How does a small helical protein grip a sheet of β-strands? The target, a cupin from Cyanobacteriota, offers a broad face of aliphatic and aromatic side chains with charges around its edge. A binder has to cover the oily part without stranding those charges.

Target sequence: MSERCLFRFGFIWIRQMSLLPGEATPWHYDLCHRITVVLQGHTLAIEYDDRMPTKNVTYKPVQIDWDKPSAHLHRAVNSSSEFYEELTIFFLDRPGLNPQPR

Starting minibinder, with three helices: MSEEVEEFIEILAEVFAERLDKSQVKELYEALEELDEEFSSLPGDDDDAEMVIRLLLVVLDRIERRMDQ

The two are predicted to dock like this:
């Protein structure tokens, strides 16, 4: 996985991420709402650390999605022969008085 | 418009312009307008998300104008 922070201001963090064929993200949770813009690639395999089956996701670049936080430890695998690239815009929680999980 | 907002717009304009053709810019613009309408119609505002969507529309408008020239 290649990852670059493009810009951050306030509670907004903008990241460019790519996966070569066969590469995977680290195992992680998605803790924030985000906008995802798929720039290249068509397929990811989403693997879970629990007994949930692998989920194959297909995209139509250019595609934009609003994505909610996830409670599952998972990773995305580029199971295709194509380069995968996305832009991710994270909305880090901005507290009025106290930050809380939503 | 602040210098930070202008820098945001220019960074994203370069990223998108290197990867998108004119029809893709138009499709993404329309998708963003639909998303903006969804956030505007929800009970309770998400001001940060709507702000980012509006900035992305500005980015795509600049790219489209450059492609037309």
């Amino acid at each position: 996985m290649s990852e670059r922070c493009l810009f951050r201001f306030g509670f907004i963090w903008i990241r460019q991420m790519s996966l070569l064929p066969g590469e995977a993200t680290p195992w992680h949770y998605d803790l924030c709402h985000r906008i995802t813009v798929v720039l290249q690639g068509h397929t990811l395999a989403i693997e879970y650390d629990d007994r949930m089956p692998t989920k194959n996701v297909t995209y139509k670049p250019v595609q934009i999605d609003w994505d909610k936080p996830s409670a599952h430890l998972h990773r995305a695998v580029n199971s295709s022969s194509e380069f995968y690239e996305e832009l991710t815009i994270f909305f880090l929680d901005r507290p009025g008085l106290n930050p809380q999980p939503r | 418009m602040s210098e930070e907002v202008e820098e945001f717009i220019e960074i994203l304009a370069e990223v998108f312009a290197e990867r998108l053709d004119k029809s893709q810019v138009k499709e993404l613009y329309e998708a963003l307008e639909e998303l903006d309408e969804e956030f505007s119609s929800l009970p309770g505002d998400d001001d940060d998300a709507e702000m980012v969507i509006r900035l992305l529309l500005v980015v795509l408008d600049r790219i489209e104008r450059r492609m037309d020239q």

Every structure and binding verdict here comes from computation, and none from measurement. Each variant mutates the binder and is compared with the incumbent, the best design so far.

## Positions 8 and 49

Binder F8 rests on target F7 and I14, and binder A49 on target W66 and F91. Should F8→V/A49→P be considered a downgrade?

Yes, a large predicted downgrade, with no reliable docking arrangement. Valine may be too short to replace the ring, and proline could disturb helix 3.

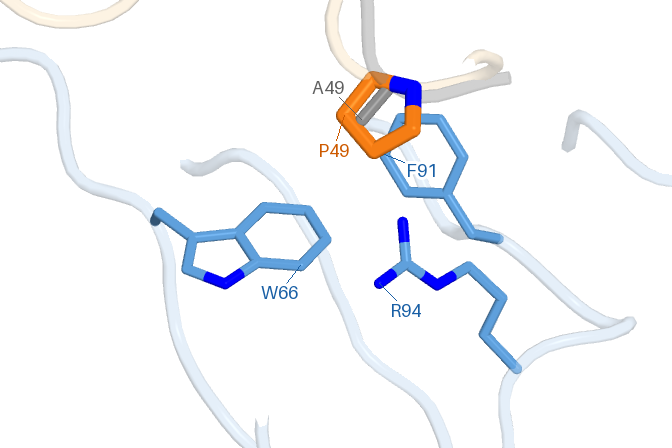
A49→P near target W66, F91 and R94, with the old side chain gray, the new one orange and target residues blue. The close-ups each come from a single predicted structure, whose polar contacts are dashed; the text follows the consensus of the predictions, so the two can differ.

## Positions 8 and 16

Binder F8 meets target F7 and I14, while binder F16 lies against target L39 and L87. Would F8→P/F16→M make the complex more or less stable?

Much less stable, the model predicts. P8 keeps only target F7, and M16 only target L87. Both cover less hydrophobic surface, and proline probably strains helix 1.

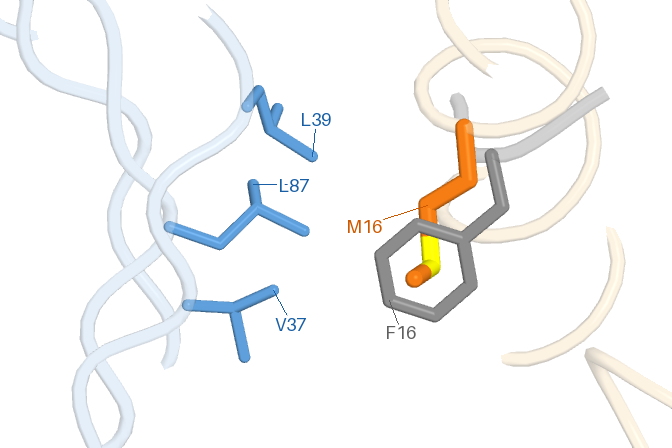
F16→M near target V37, L39 and L87.

## Positions 19, 46 and 52

Binder R19 touches target L39 and forms a salt bridge with E85. Binder D46 has no steady partner, and V52 nestles against target I12, I89 and F91. Is R19→F/D46→S/V52→S affinity-enhancing, affinity-reducing or neutral?

Strongly affinity-reducing, by prediction, and its placement is uncertain. Removing a charge pair and offering a hydroxyl to an oily patch are both plausible costs.

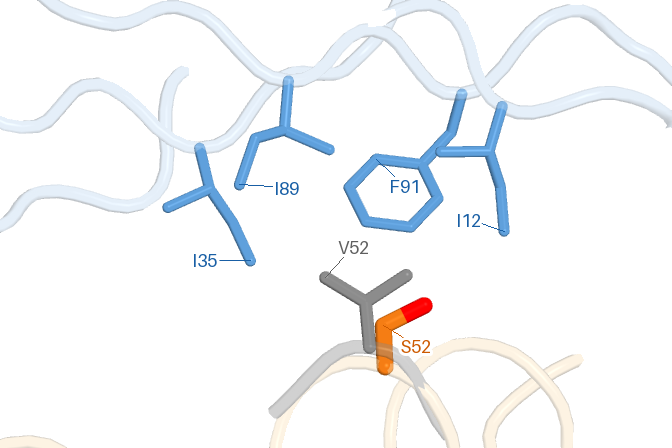
V52→S, laid onto the earlier design's pose, near target I12, I35, I89 and F91.

## Positions 16 and 53

Binder F16 covers target L39 and L87, and binder I53 grazes target I35. Is F16→L/I53→M a step down from the incumbent?

Yes, a steep predicted drop. L16 only brushes target L39, and M53 finds no lasting contact. Like methionine earlier, leucine seems unable to span what the ring does.

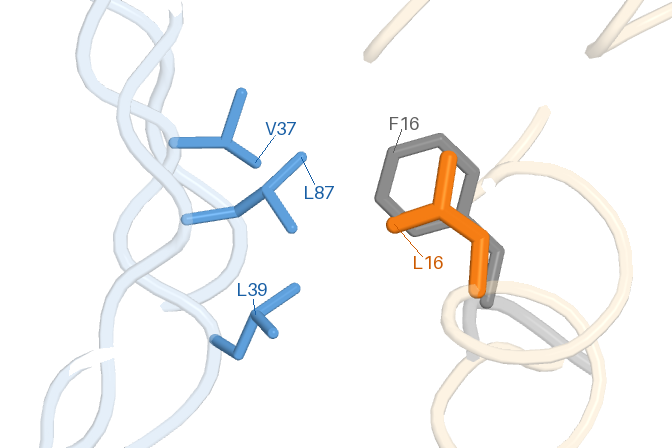
F16→L near target V37, L39 and L87.

## Positions 40, 53 and 56

Binder S40 has no stable contact, I53 skims target I35, and L56 leans on target I89. What would S40→K/I53→L/L56→K do to the complex's stability?

It is predicted to fall sharply, and no dependable pose emerges. Lysine 56 is a suspect, since burying a charge beside isoleucine is costly.

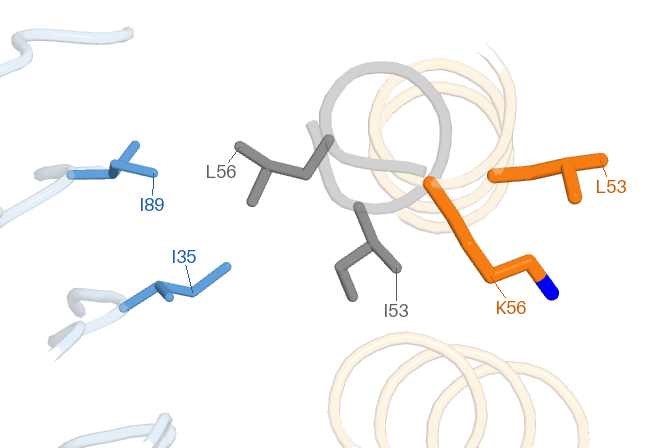
L56→K and I53→L, laid onto the earlier design's pose, near target I35 and I89.

## Positions 39, 42 and 44

Binder F39 sits on target W66, while L42 and G44 make no regular contact. Does F39→V/L42→D/G44→P enhance affinity, reduce it or leave it alone?

It enhances predicted affinity and becomes the incumbent. V39 retains target W66, D42 forms a salt bridge with target K68, and P44 grazes target R94. Binder L35 also settles onto target I35, D65 and W66. The smaller valine may let helix 2 approach more closely, though no mutation can be credited alone.

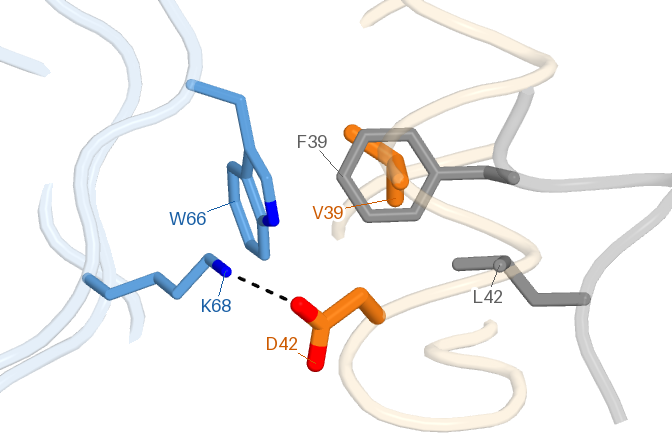
L42→D and F39→V near target W66 and K68, with the old binder laid onto the new pose.

## Positions 28, 42 and 51

Binder L28 contacts target V62 and I64, D42 pairs with target K68, and M51 touches target F9. Should L28→Y/D42→W/M51→V count as a downgrade?

Yes, a large one in the prediction. Y28 adds target V37 and a hydrogen bond to the V38 backbone, but W42 trades the salt bridge for target W66, and V51 loses its contact. The additions apparently cannot repay the losses.

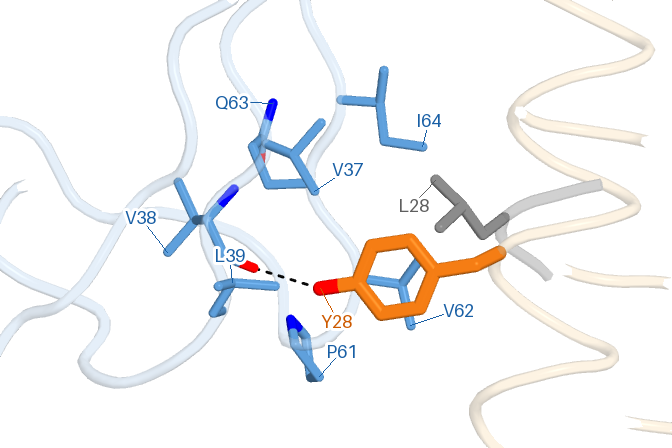
L28→Y near target V37, V38, L39, V62 and I64.

## Positions 15 and 43

Binder V15 hardly reaches target L6, L39 and L87, and P43 just skims target R94. With V15→F/P43→L, would the complex be more or less stable?

More stable, as modelled, and both mutations are carried forward. F15 packs against target L6, Q16, L39 and L87, and L43 against target H33 and W66. The larger side chains probably fill space that was left open.

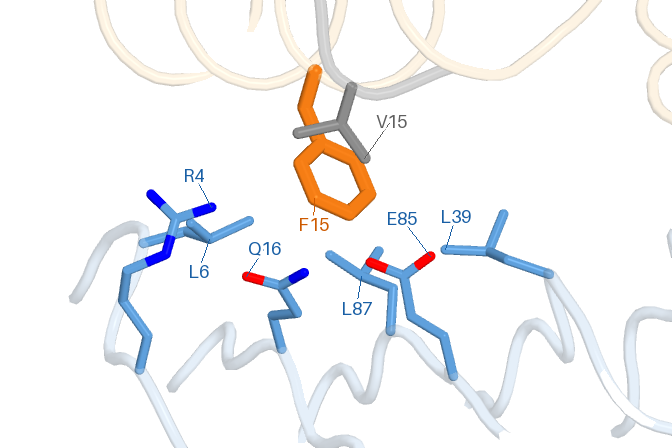
V15→F near target L6, Q16, L39 and L87.

## Positions 15 and 38

Binder F15 spans target L6, Q16, L39 and L87, and E38 lies on target W66. How should F15→I/E38→K be classed for affinity?

As affinity-reducing, by prediction. K38 still meets target W66, but I15 holds only target L6. Lost reach is a likely cause, though the charge reversal may contribute.

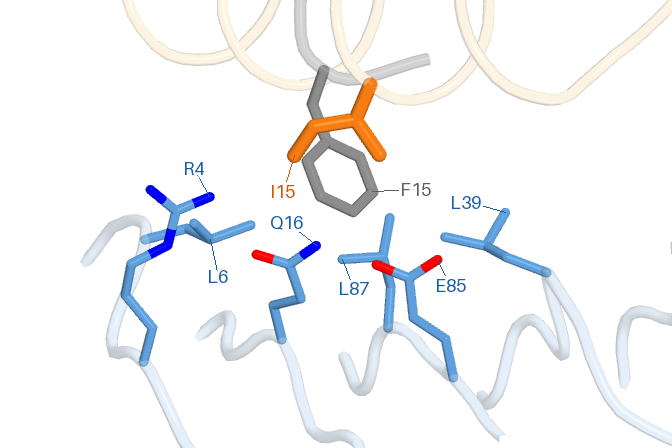
F15→I near target L6, Q16, L39 and L87.

## Positions 12 and 46

Binder L12 contacts target I14 and L87, and D46 now has a salt bridge with target R94. Is L12→H/D46→S a downgrade?

No, a predicted upgrade, and it takes over as incumbent. H12 lies against target F7 and I14. S46 scarcely touches target R94, but binder D45 picks up the salt bridge and adds a backbone hydrogen bond. That rearranged loop may explain the gain, as might histidine's flat ring.

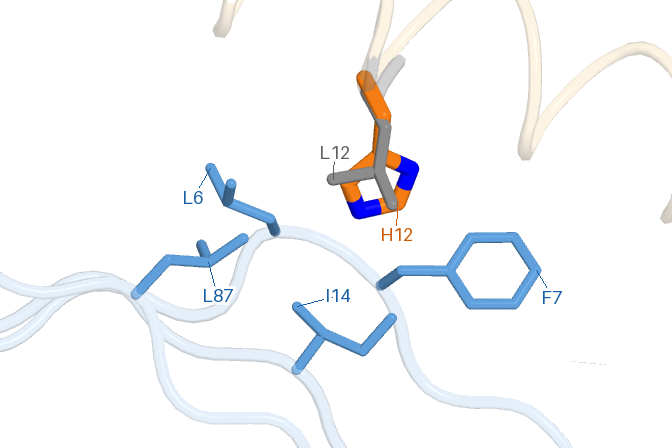
L12→H near target L6, F7, I14 and L87.

## Positions 8 and 31

Binder F8 bridges target F7 and I14, and A31 brushes target I64. Would F8→M/A31→R stabilize or destabilize the complex?

It is expected to destabilize it. R31 gains a salt bridge with target D65 and a hydrogen bond to the I64 backbone, but M8 lets go of target I14. Hydrophobic cover may be worth more here than added polar links.

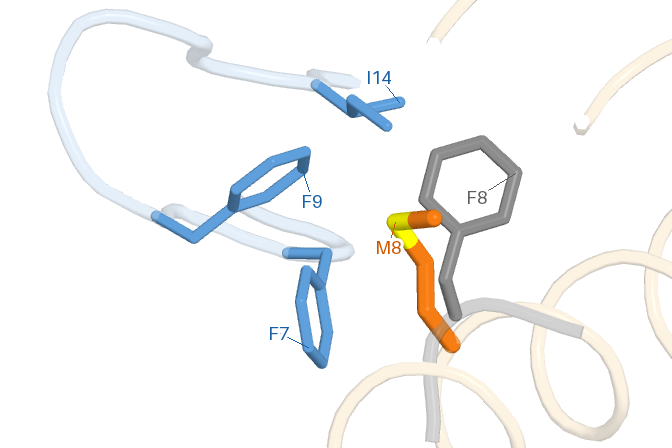
F8→M near target F7, F9 and I14.

## Positions 19 and 31

Binder R19 pairs with target E85 while sitting near the like-charged R4, and A31 lightly touches target I64. Is R19→F/A31→R affinity-enhancing, affinity-reducing or neutral?

Affinity-reducing, the model suggests. F19 rests on target L39 and Q40, and R31 repeats its polar links. The lost bridge may be responsible, but both R31 variants also pull binder L28 off target V37, so R31 could carry its own cost.

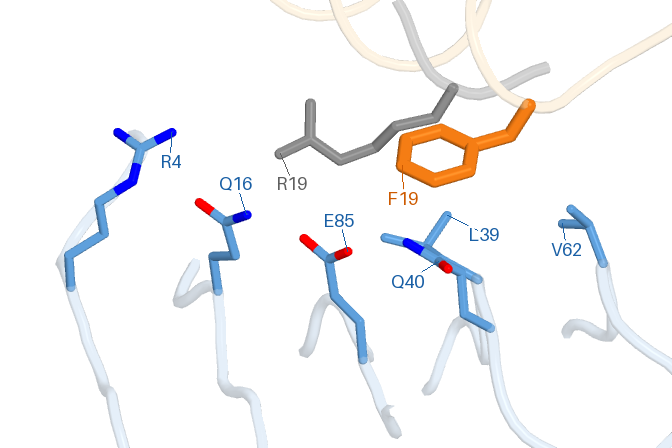
R19→F near target R4, L39, Q40 and E85.

## Positions 43, 45 and 52

Binder L43 touches target H33, W66 and R94, D45 holds target R94, and V52 meets target I12, I89 and F91. Does L43→M/D45→P/V52→P rank below the incumbent?

Yes, far below in predicted binding. M43 adds target F91 and P52 keeps valine's partners, but P45 gives up R94. The missing salt bridge and a proline within helix 3 are likely liabilities.

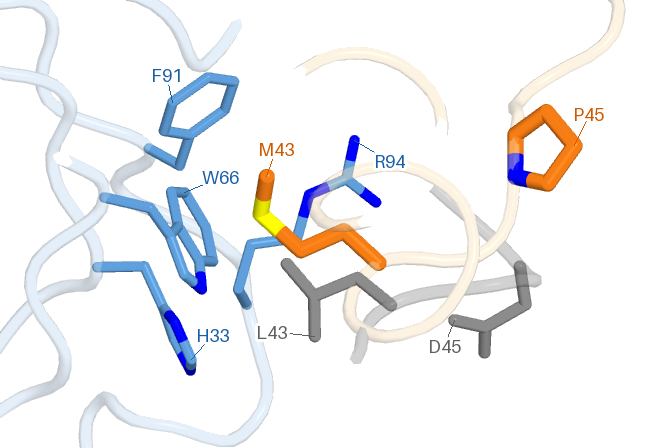
L43→M and D45→P near target H33, W66, F91 and R94.

## Positions 20 and 35

Binder L20 contacts target V62, and binder L35 contacts target I35, I64, D65 and W66. Would L20→Y/L35→F give a more or less stable complex?

A much less stable one, by prediction. F35 keeps the same partners and Y20 shifts to target L39, while binder Q24 and L28 lose contacts. The extra bulk may prop helix 2 away from the sheet.

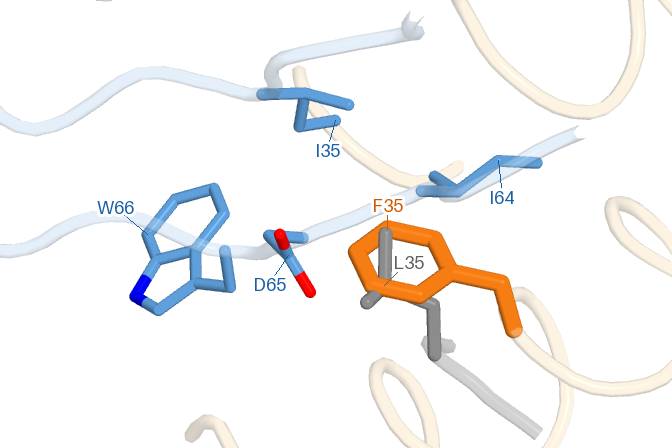
L35→F near target I35, I64, D65 and W66.

## Positions 8, 15 and 52

Binder F8 covers target F7 and I14, F15 covers target L6, Q16, L39 and L87, and V52 covers target I12, I89 and F91. Which way does F8→M/F15→I/V52→S move affinity?

Sharply downward, as computed. M8 retains only target F7, I15 only target L6, and S52 only target I12. Thinner packing across all three patches probably adds up.

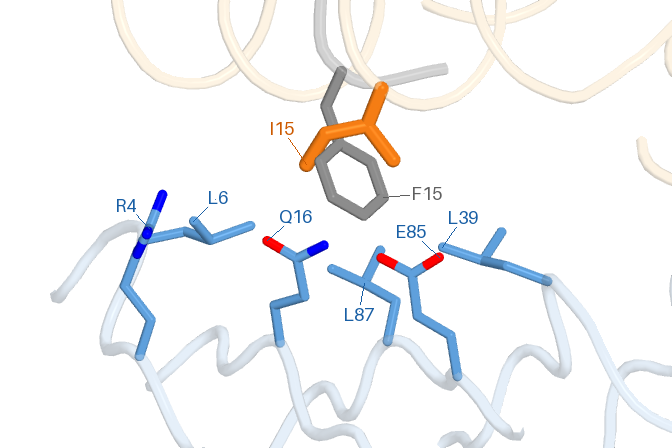
F15→I near target L6, Q16, L39 and L87.

## Positions 15 and 38, with H12 and S46 in place

Binder F15 still spans target L6, Q16, L39 and L87, and E38 still rests on target W66. Is F15→I/E38→K a downgrade from this incumbent?

Yes, a large predicted one. I15 reaches target L6 and L87 only, and K38 merely grazes target W66. Isoleucine again seems too compact for the space.

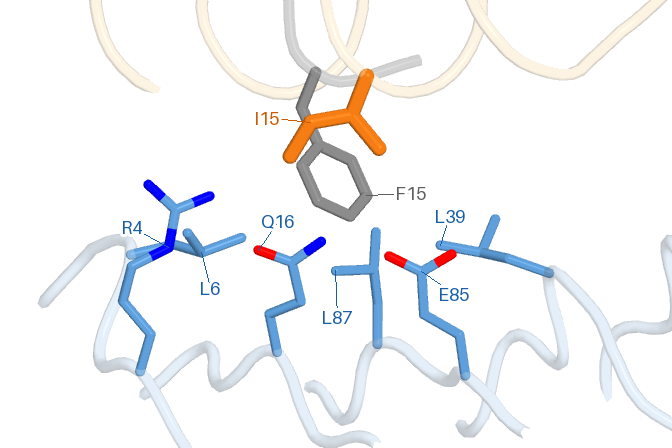
F15→I near target R4, L6, Q16, L39, E85 and L87.

## Positions 15 and 32

Binder F15 fills the patch around target L6, Q16, L39 and L87, and L32 leans on target I64. Would F15→M/L32→T leave the complex more or less stable?

Much less stable, in the model. M15 loses only target Q16, and T32 keeps target I64, so contacts explain little of the drop. Methionine's flexibility or threonine's weaker helix preference could matter.

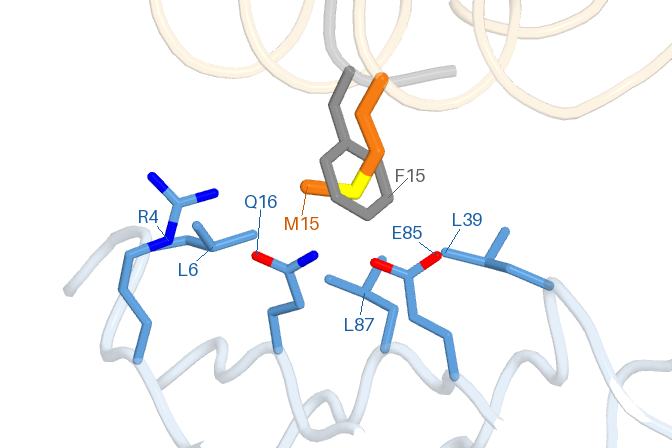
F15→M near target L6, Q16, L39 and L87.

## Positions 12 and 42

Binder H12 touches target F7 and I14, and D42 has a hydrogen bond to target W66 and a salt bridge with K68. Does H12→L/D42→E enhance affinity, reduce it or neither?

It reduces predicted affinity. E42 preserves both polar links, while L12 loses target F7. This hints that histidine is useful, although the longer acid may also fit less well.

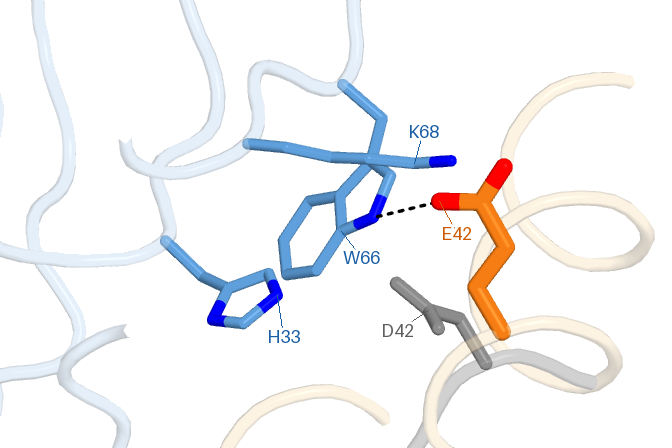
D42→E near target H33, W66 and K68.

## Positions 11, 19 and 31

Binder I11 skims target L6 and F7, R19 pairs with target E85, and A31 brushes target I64. Should I11→A/R19→F/A31→R be considered a downgrade?

Yes, a large predicted downgrade. A11 loses contact, F19 meets target L39, Q40 and E85 without a salt bridge, and R31 again pairs with target D65. The drop exceeds that of R19→F/A31→R alone, and binder E4 and E7 lose their target contacts, suggesting that I11 helps seat helix 1.

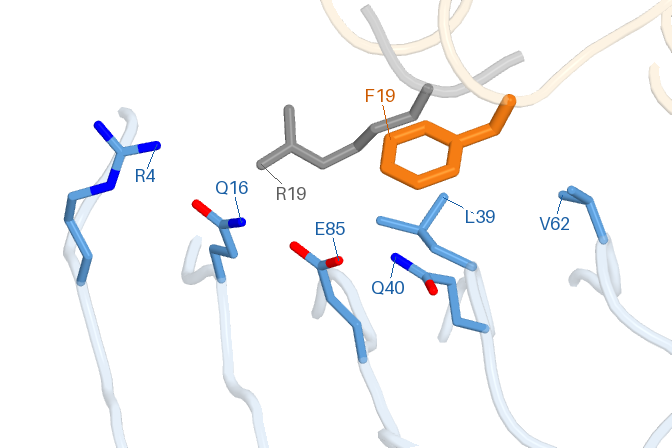
R19→F near target R4, L39, Q40 and E85.

## What does this target want from a binder?

The best design carries L12→H/V15→F/F39→V/L42→D/P43→L/G44→P/D46→S. Its interface is modelled with confidence, and its predicted binding is far better than the starting design's.

Its sequence: MSEEVEEFIEIHAEFFAERLDKSQVKELYEALEELDEEVSSDLPDSDDAEMVIRLLLVVLDRIERRMDQ

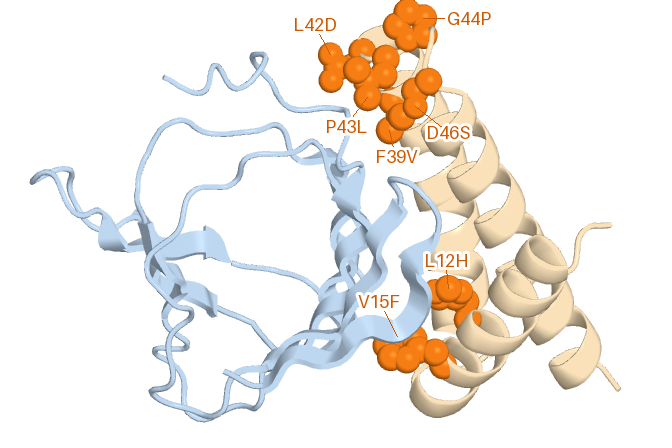
The whole final complex, with the target pale blue, the binder pale orange and side chains that differ from the start as orange spheres.

Since mutations arrive in groups, preferences at single positions are inferences. On helix 1, the predictions favor rings: binder F8 and H12 over target F7 and I14, and binder F15 and F16 over target L39 and L87, supported by binder I11. Elsewhere they favor moderate aliphatic side chains: binder L28, L32, L35, V39 and L43 along the target's V62 to W66 stretch, and binder V52 against target I12, I89 and F91.

At the rim, the predictions favor complementary charges, pairing binder R19, D42 and D45 with target E85, K68 and R94, respectively. They disfavor replacing the helix 1 rings, putting prolines in helix 1 or 3, adding aromatic bulk at binder 20, 28 or 35, and placing polar side chains on the hydrophobic face at binder 52 or 56.